# Redesigning a minibinder against peptidoglycan-associated lipoprotein

The target was peptidoglycan-associated lipoprotein from *Pseudomonas putida*.

Target sequence: CSSKGGDNAGEGAAVDPNAGYGANTGAVDGSLSEEAALRAITTFYFEYDSSDLKPEAMRALDVHAKDLKANGNRVVLEGNTDERGTREYNMALGERRAKAVQRYLVLQGVSPAQLELVSYGEERPVATGNDEQSWAQNRRVELRK

Starting binder sequence: SAKGLSRAELRRRMRRLADQARSLRDMAREEGDRELAREIQRFLREVEGVRPGDYADALDDLERRYAELAREFMRRNPHKYPYALQ

Predicted structure:
């Protein structure tokens, strides 16, 4: 399990730890079970004021890249921030986050033509508390079909 | 394998490859990696110079070579792509 999944209950999109506790199934090819769990992750989280992809996001994006190369579908990458800072700063940060995801998918072989980038900055929060739990949920890129 | 693809599919994949190469070149330029950016630019010109009748024969090799350039870009930027060092 990634350390992020273990430390943050709010990141329920992390790889299911039970895939490893069927532990004896971990001795079987757990990559198929892991791949299905990774495919289900469509929200990618960021640290405060960062547009760096986390390792767990890259693992999930590897699976999405494989799918996108095979099916040719178009998707939208929606960049989001928490509300700290100016609206203008956050529009730019959301764009940088969406671009980081787009660039990684292109490095994995996805066509740029399949990827639309949108930034909402701070305007589309999923949590509205004034605390780290809420802010962490908002610092995200969503991959939408 | 590119053999067996329709002409329309071959054309689409060649266009996608050129788009990918342009994006990778721009990434290398943003990092200040002039050597790699020039290498990608030469590759892009090669892709753009393939005649339609040669697409089926060229596509697999060119896609492999793109993947090698993308891996090299990630290797040169390990703080951004530590996962790629595996």
């Amino acid at each position: 399990c990634s350390s992020k999944g273990g430390d943050n209950a709010g990141e329920g999109a992390a790889v299911d730890p039970n895939a490893g506790y069927g532990a004896n199934t971990g001795a079987v090819d757990g990559s198929l079970s892991e791949e299905a769990a990774l495919r289900a992750i469509t929200t990618f989280y960021f640290e405060y004021d960062s547009s760096d992809l986390k390792p767990e996001a890259m693992r999930a994006l590897d699976v999405h890249a494989k799918d996108l190369k095979a099916n040719g579908n178009r998707v939208v990458l929606e960049g989001n921030t928490d509300e700290r800072g100016t609206r203008e700063y956050n529009m730019a940060l959301g764009e940088r986050r969406a671009k980081a995801v787009q660039r990684y998918l292109v490095l994995q072989g996805v066509s740029p033509a399949q990827l639309e980038l949108v930034s909402y900055g701070e305007e589309r929060p999923v949590a509205t508390g004034n605390d780290e739990q809420s802010w962490a949920q908002n610092r995200r890129v969503e991959l939408r079909k | 394998s590119a053999k067996g693809l329709s002409r329309a599919e071959l054309r689409r994949r060649m266009r996608r490859l050129a788009d990918q190469a342009r994006s990778l070149r721009d990434m290398a330029r943003e990092e200040g990696d002039r050597e790699l950016a020039r290498e990608i630019q030469r590759f892009l010109r090669e892709v753009e110079g393939v005649r339609p009748g040669d697409y089926a024969d060229a596509l697999d090799d060119l896609e492999r070579r793109y993947a090698e350039l993308a891996r090299e870009f990630m290797r040169r930027n390990p703080h951004k792509y530590p996962y790629a060092l595996q």

All structures and binding outcomes here were predicted by computer, and none was measured.

## 1. Y83→R

The first variant changed the binder's loop residue Y83, which rested against target M58 and R59, to arginine. It ranked higher and became the running best. R83 found no lasting partner, although binder L85 now touched target M58. These contacts did not readily explain the gain.

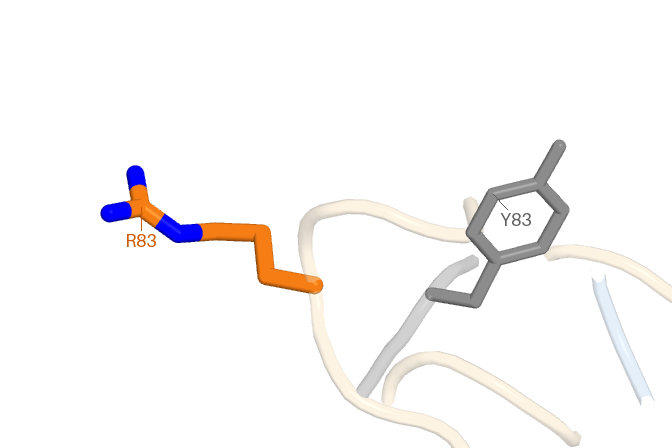
Y83→R, with the old binder overlaid on the new pose, the old side chain gray and the new one orange; target residues, blue in other close-ups, are too distant to appear. Each close-up shows one of several predicted models, with close polar atoms joined by dashes; only those that persist from model to model count as bonds in the text.

## 2. Q20→L and A70→W

Two changes came together here. Binder Q20, in helix 1, touched target V106, V110 and S111 and hydrogen-bonded to the backbone of G109 and V110. Binder A70, in helix 3, sat against target L107.

The pair ranked lower and was dropped. The binder adopted a different pose, with L20 against target P112 and A113, and W70 against target V106 and P112. Lost hydrogen bonds or a poor fit of either new side chain could have been responsible.

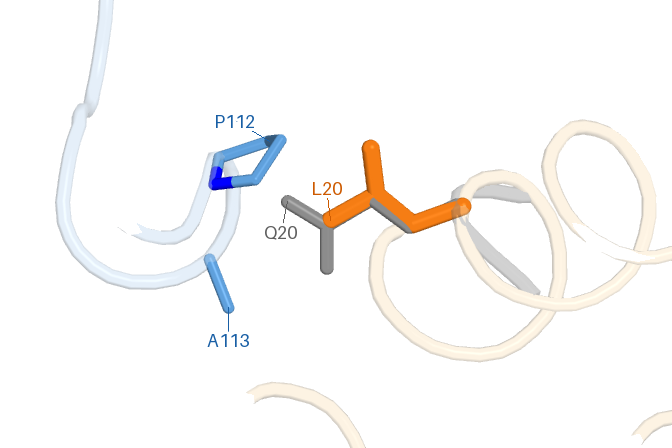
Q20→L beside target P112 and A113, with the old binder overlaid on the new pose.

## 3. Q20→F

This time binder Q20 alone was replaced, trading the amide that bonded to the target's G109 and V110 backbone for an aromatic ring. The change was expected to hurt badly and was not kept. No reliable pose emerged, so the new contacts were uncertain. Perhaps the space beside that target loop was too tight for phenylalanine.

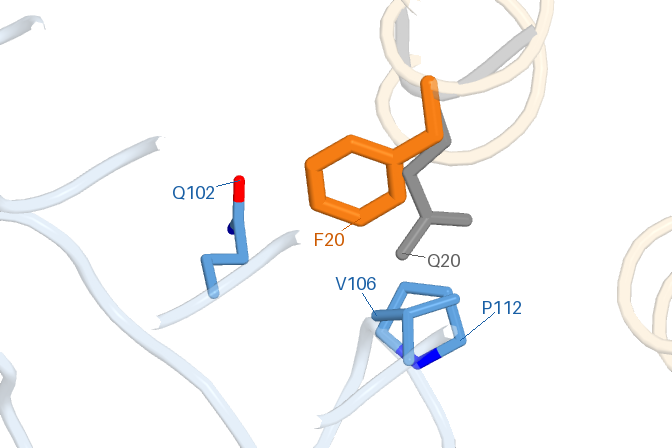
Q20→F with target Q102, V106 and P112, the old binder superimposed on the new pose.

## 4. S23→F

Binder S23, in helix 1, only grazed target V106 and P112. With phenylalanine there, the variant ranked higher and became the running best. The ring lay against target Q102, R103, V106 and P112. It probably filled space that serine left empty, covering the nonpolar valine and proline and the carbon stems of the polar side chains.

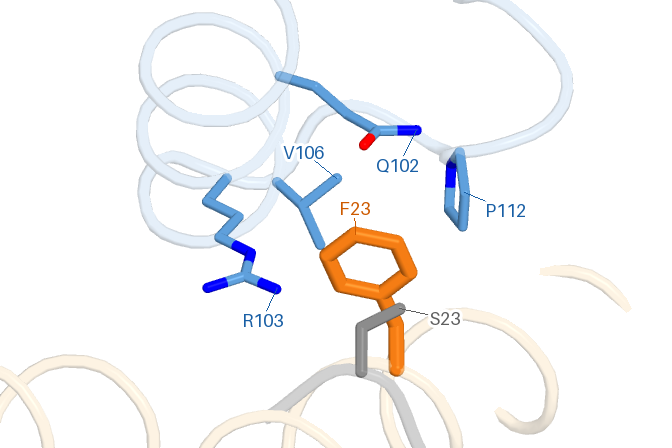
S23→F among target Q102, R103, V106 and P112.

## 5. R83→Y

With F23 in place, binder R83, which had no stable target contact, went back to tyrosine. The ranking hardly moved, and R83 stayed. Y83 touched target P55 and M58 and hydrogen-bonded to R59, but these contacts brought no net benefit. Arginine's earlier advantage was not evident in this background either.

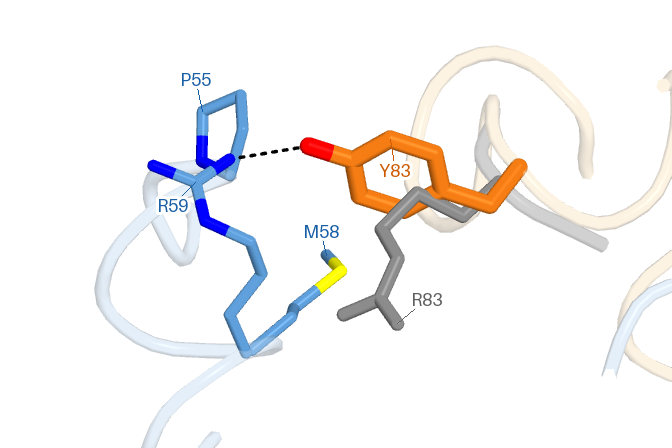
R83→Y near target P55, M58 and R59, with the old binder overlaid on the new pose.

## 6. F73→V

In helix 3, binder F73 leaned on target L107. Shrinking it to valine made little difference, so the running best kept F73. V73 still reached L107, suggesting that a smaller hydrophobic group sufficed. Elsewhere, binder R16 hydrogen-bonded to target Q114, while binder R83 touched target P55 and hydrogen-bonded to Y104.

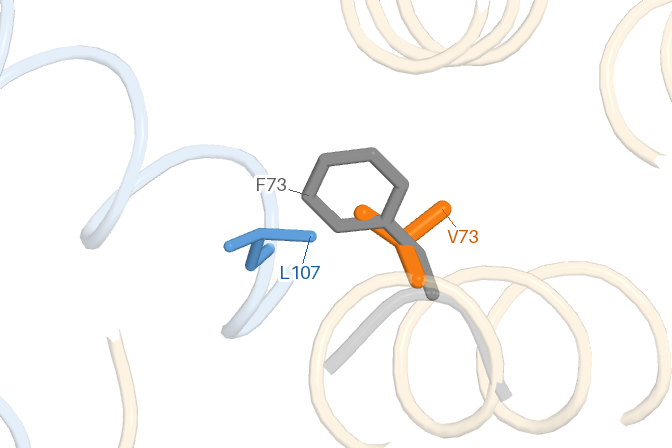
F73→V next to target L107.

## 7. Y81→L and R83→H

Both changes fell in the binder's loop, where Y81 lay against target Y104 and L107, and R83 had no consistent partner. The variant ranked far lower and was discarded.

L81 kept only target L107, while H83 touched target Y104 and hydrogen-bonded to it and D62. Binder Y66 lost its hydrogen bond to the target's V106 backbone, and binder A70 left L107. New contacts, including a salt bridge from binder E31 to target R103, did not compensate. Losing the tyrosine may have unsettled the interface, but this variant could not separate the two changes.

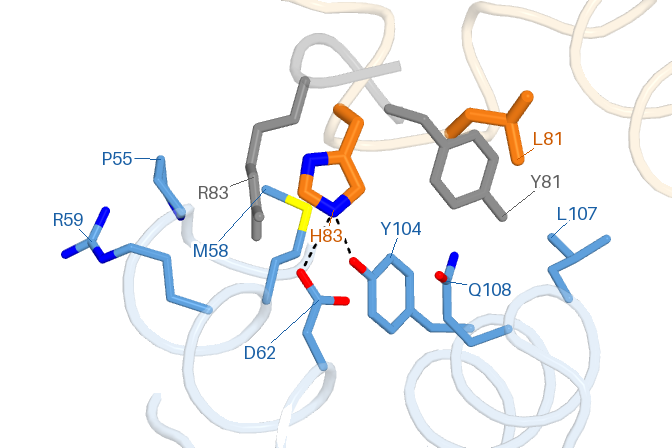
Y81→L and R83→H with target P55, M58, R59, D62, Y104, L107 and Q108.

## 8. M27→Y and F73→I

Binder M27, in helix 1, touched target R103 and L107, and binder F73 also met L107. Swapping in tyrosine and isoleucine left the ranking about level, and neither was carried forward. Y27 touched only R103, I73 held on to L107, and binder L24 joined it there. L24 may have made up for the contact that methionine had supplied.

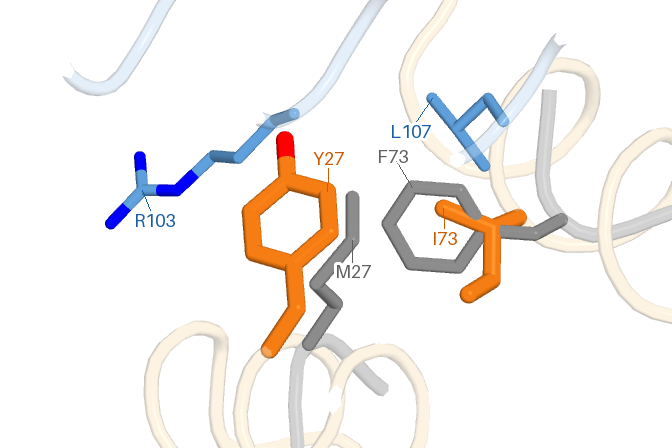
M27→Y and F73→I beside target R103 and L107.

## 9. R83→Q

Neutral glutamine replaced the binder's unpartnered loop arginine. This was expected neither to help nor to hurt, and the running best stood. Q83 touched target M58, binder R16 hydrogen-bonded to the target's K69 backbone, and binder Q20 settled against target V106 and G109. The charge at position 83 seemed to matter little.

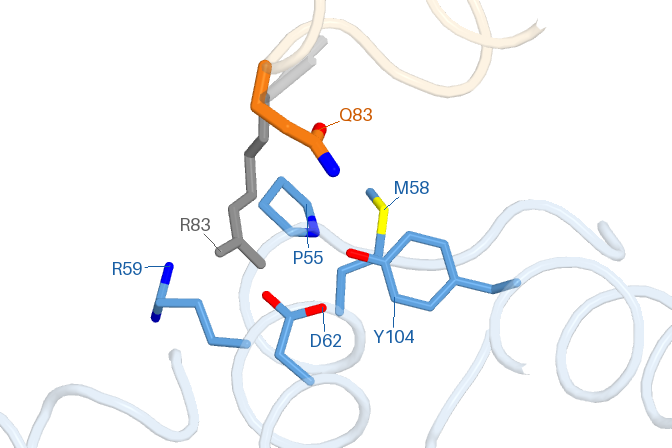
R83→Q with target P55, M58, R59, D62 and Y104.

## 10. Y66→Q and A70→W

These changes both lay in binder helix 3, where Y66 hydrogen-bonded to the target's V106 backbone and A70 touched target L107. Together they ranked far lower and were rejected. The pose was too uncertain for contacts to be read. Glutamine may have been too short to make the bond, or tryptophan too large for alanine's space. Both W70 variants had fared poorly, but each included another change.

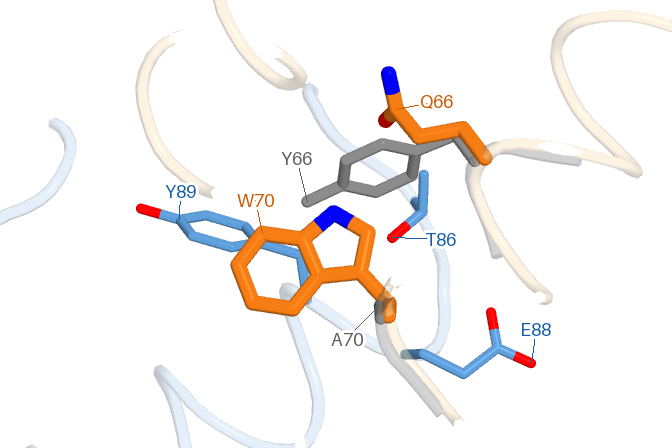
Y66→Q and A70→W with target T86, E88 and Y89, the old binder superimposed on the new pose.

## 11. Y81→F

This change removed just the hydroxyl from binder Y81, the loop residue against target Y104 and L107. The variant ranked far lower, so tyrosine stayed.

F81 still touched both residues. The salt bridge to target R103 passed from binder E30 to E31, binder Q20 met target P112, and binder R83 hydrogen-bonded to target Y104. The hydroxyl apparently mattered, but it had shown no hydrogen bond to the target, and the contacts left the size of the drop unexplained.

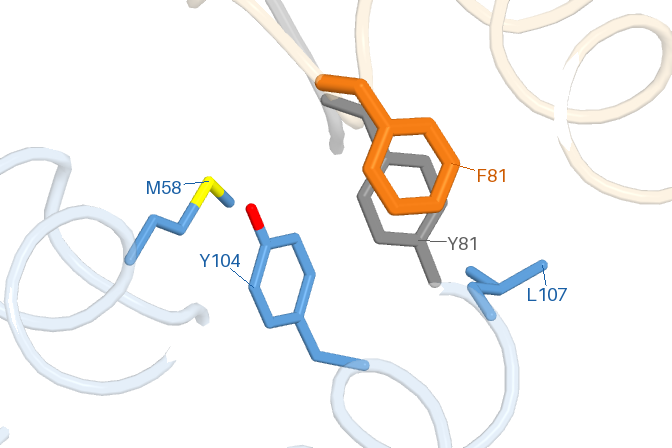
Y81→F near target M58, Y104 and L107.

## 12. F23→L

Binder F23 spanned target Q102, R103, V106 and P112. Leucine in its place was expected to hurt slightly and was not adopted. L23 reached only V106, which suggested that the broader ring covered this patch better. Binder R83 also hydrogen-bonded to target Y104 but came close to target R59, a possible source of repulsion.

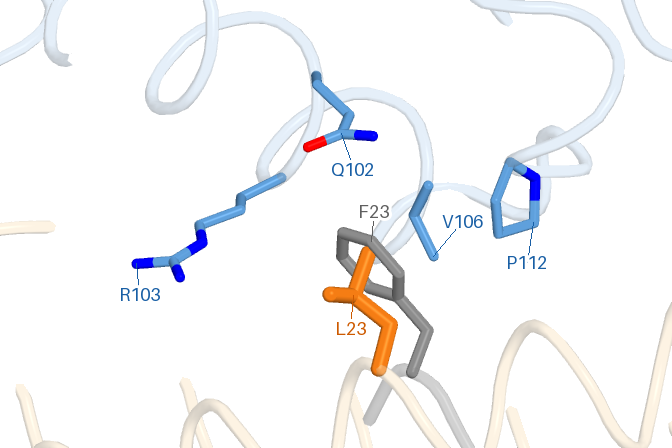
F23→L among target Q102, R103, V106 and P112.

## 13. Q20→A and R83→Y

In the running best, binder Q20 hydrogen-bonded to the target's G109 backbone and touched S111, while binder R83 lacked a regular partner. Changing them to alanine and tyrosine gave a variant that ranked slightly higher, and both were carried forward.

A20 merely brushed target V106, V110 and P112, and Y83 rested on target P55. The glutamine's hydrogen bond was evidently dispensable here. A small side chain may have sat more easily beside the target loop, though the gain belonged to the pair.

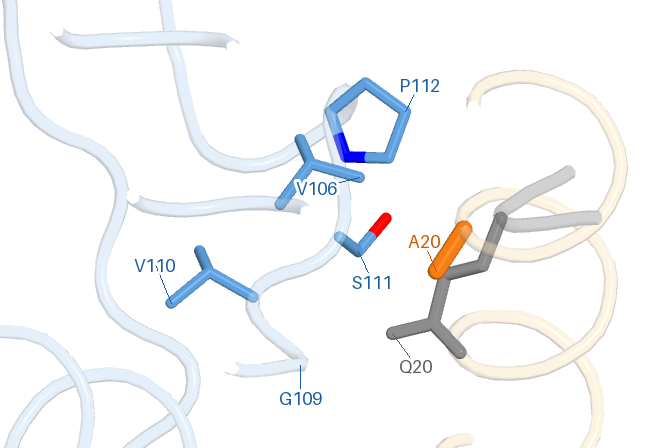
Q20→A beside target V106, G109, V110, S111 and P112.

## 14. D19→Q and A70→L

Binder D19, in helix 1, touched target P112, and binder A70 touched target L107. With glutamine and leucine at these positions, the variant ranked far lower and was set aside.

Both contacts survived, and Q19 added a hydrogen bond to target S111. Binder R12 and R16 gained hydrogen bonds too, but R16 left target S111 and binder F23 lost target Q102 and P112. Extra bulk at position 70 might have shifted the binder and loosened the ring's fit, although D19→Q could also have been responsible.

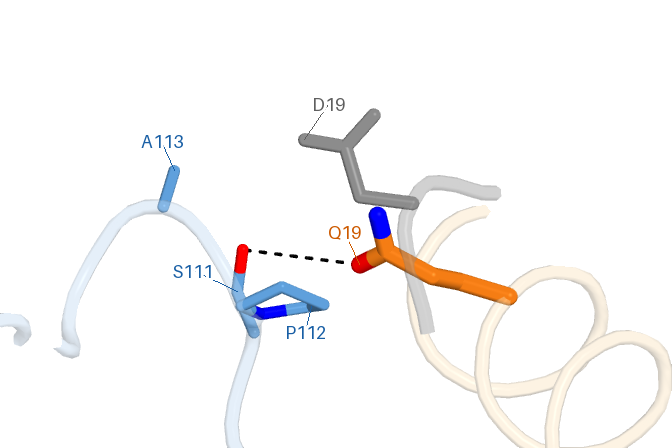
D19→Q with target S111, P112 and A113.

## 15. Y83→R

Binder Y83, now resting on target P55, was changed to arginine in the presence of A20. The result was roughly a tie, and Y83 remained. R83 again held no lasting contact, while binder L85 touched target M58 and binder R16 hydrogen-bonded to the target's G72 backbone. The tie hinted that variant 13 owed its small gain more to Q20→A.

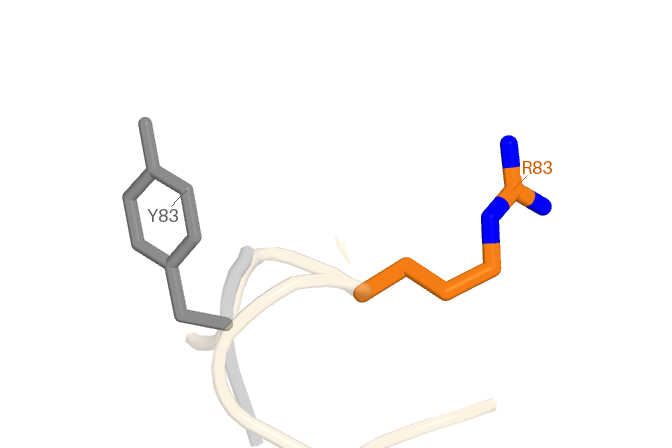
Y83→R, with the old binder overlaid on the new pose and no target residue near enough to draw.

## 16. Y81→M

Flexible methionine replaced the binder tyrosine that lay against target Y104 and L107. The change was expected to hurt greatly and was not kept. M81 touched both residues, but binder A70 lost target L107 and binder Y83 lost target P55. Meanwhile, binder K80 met target R103, and binder P82 met target L53 and M58. Tyrosine may have held the loop in an arrangement that none of its replacements could maintain.

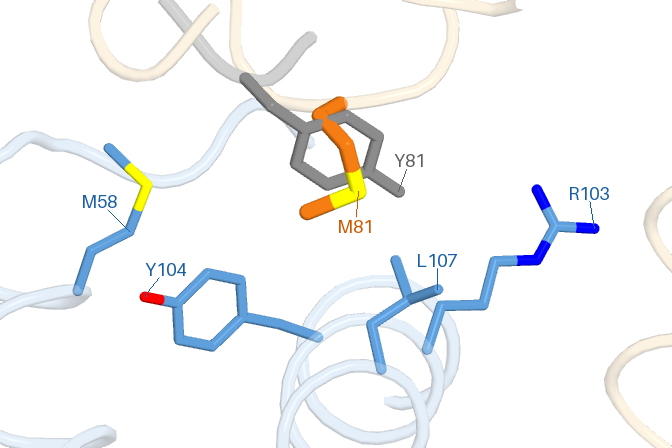
Y81→M with target M58, R103, Y104 and L107.

## What this target wants from a binder

The best design overall was variant 13, which ranked far higher than the start and had a confidently predicted interface. Position 83 had returned to tyrosine, leaving Q20→A and S23→F as the net changes.

Final binder sequence: SAKGLSRAELRRRMRRLADAARFLRDMAREEGDRELAREIQRFLREVEGVRPGDYADALDDLERRYAELAREFMRRNPHKYPYALQ

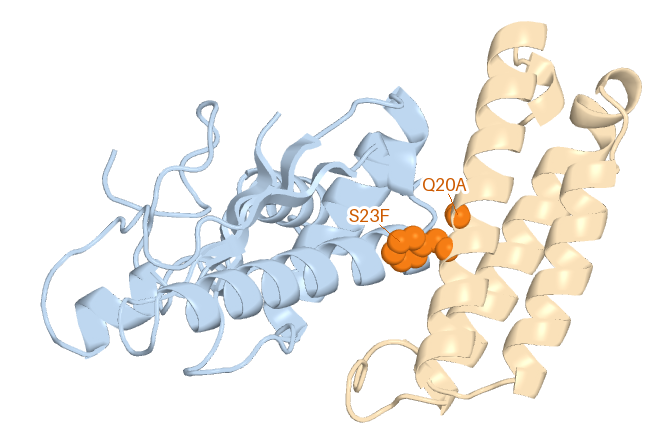
The final complex, with the target pale blue, the binder pale orange, and the side chains from Q20→A and S23→F as orange spheres.

The predictions favored a binder that covered the hydrophobic surface around target V106, L107 and P112. At binder position 23, phenylalanine did best, also reaching target Q102 and R103. Binder M27, A70, F73, M74 and Y81 surrounded target L107. Position 81 specifically called for tyrosine, whereas position 73 accepted smaller hydrophobic residues.

The favored design also retained binder Y66's hydrogen bond to the target's V106 backbone, binder E30's salt bridge to target R103, and binder R16 and D19 against target S111 and P112, though none was changed alone. Binder position 83 was permissive, with arginine, tyrosine and glutamine ranking alike once F23 was present.

The predictions argued against replacing binder Y81 or putting a bulky group at position 20, where alanine was enough. Keeping position 70 small also looked safer, although larger residues there were only tried alongside other changes. Extra hydrogen bonds were a poor guide, since several variants gained them and ranked no higher.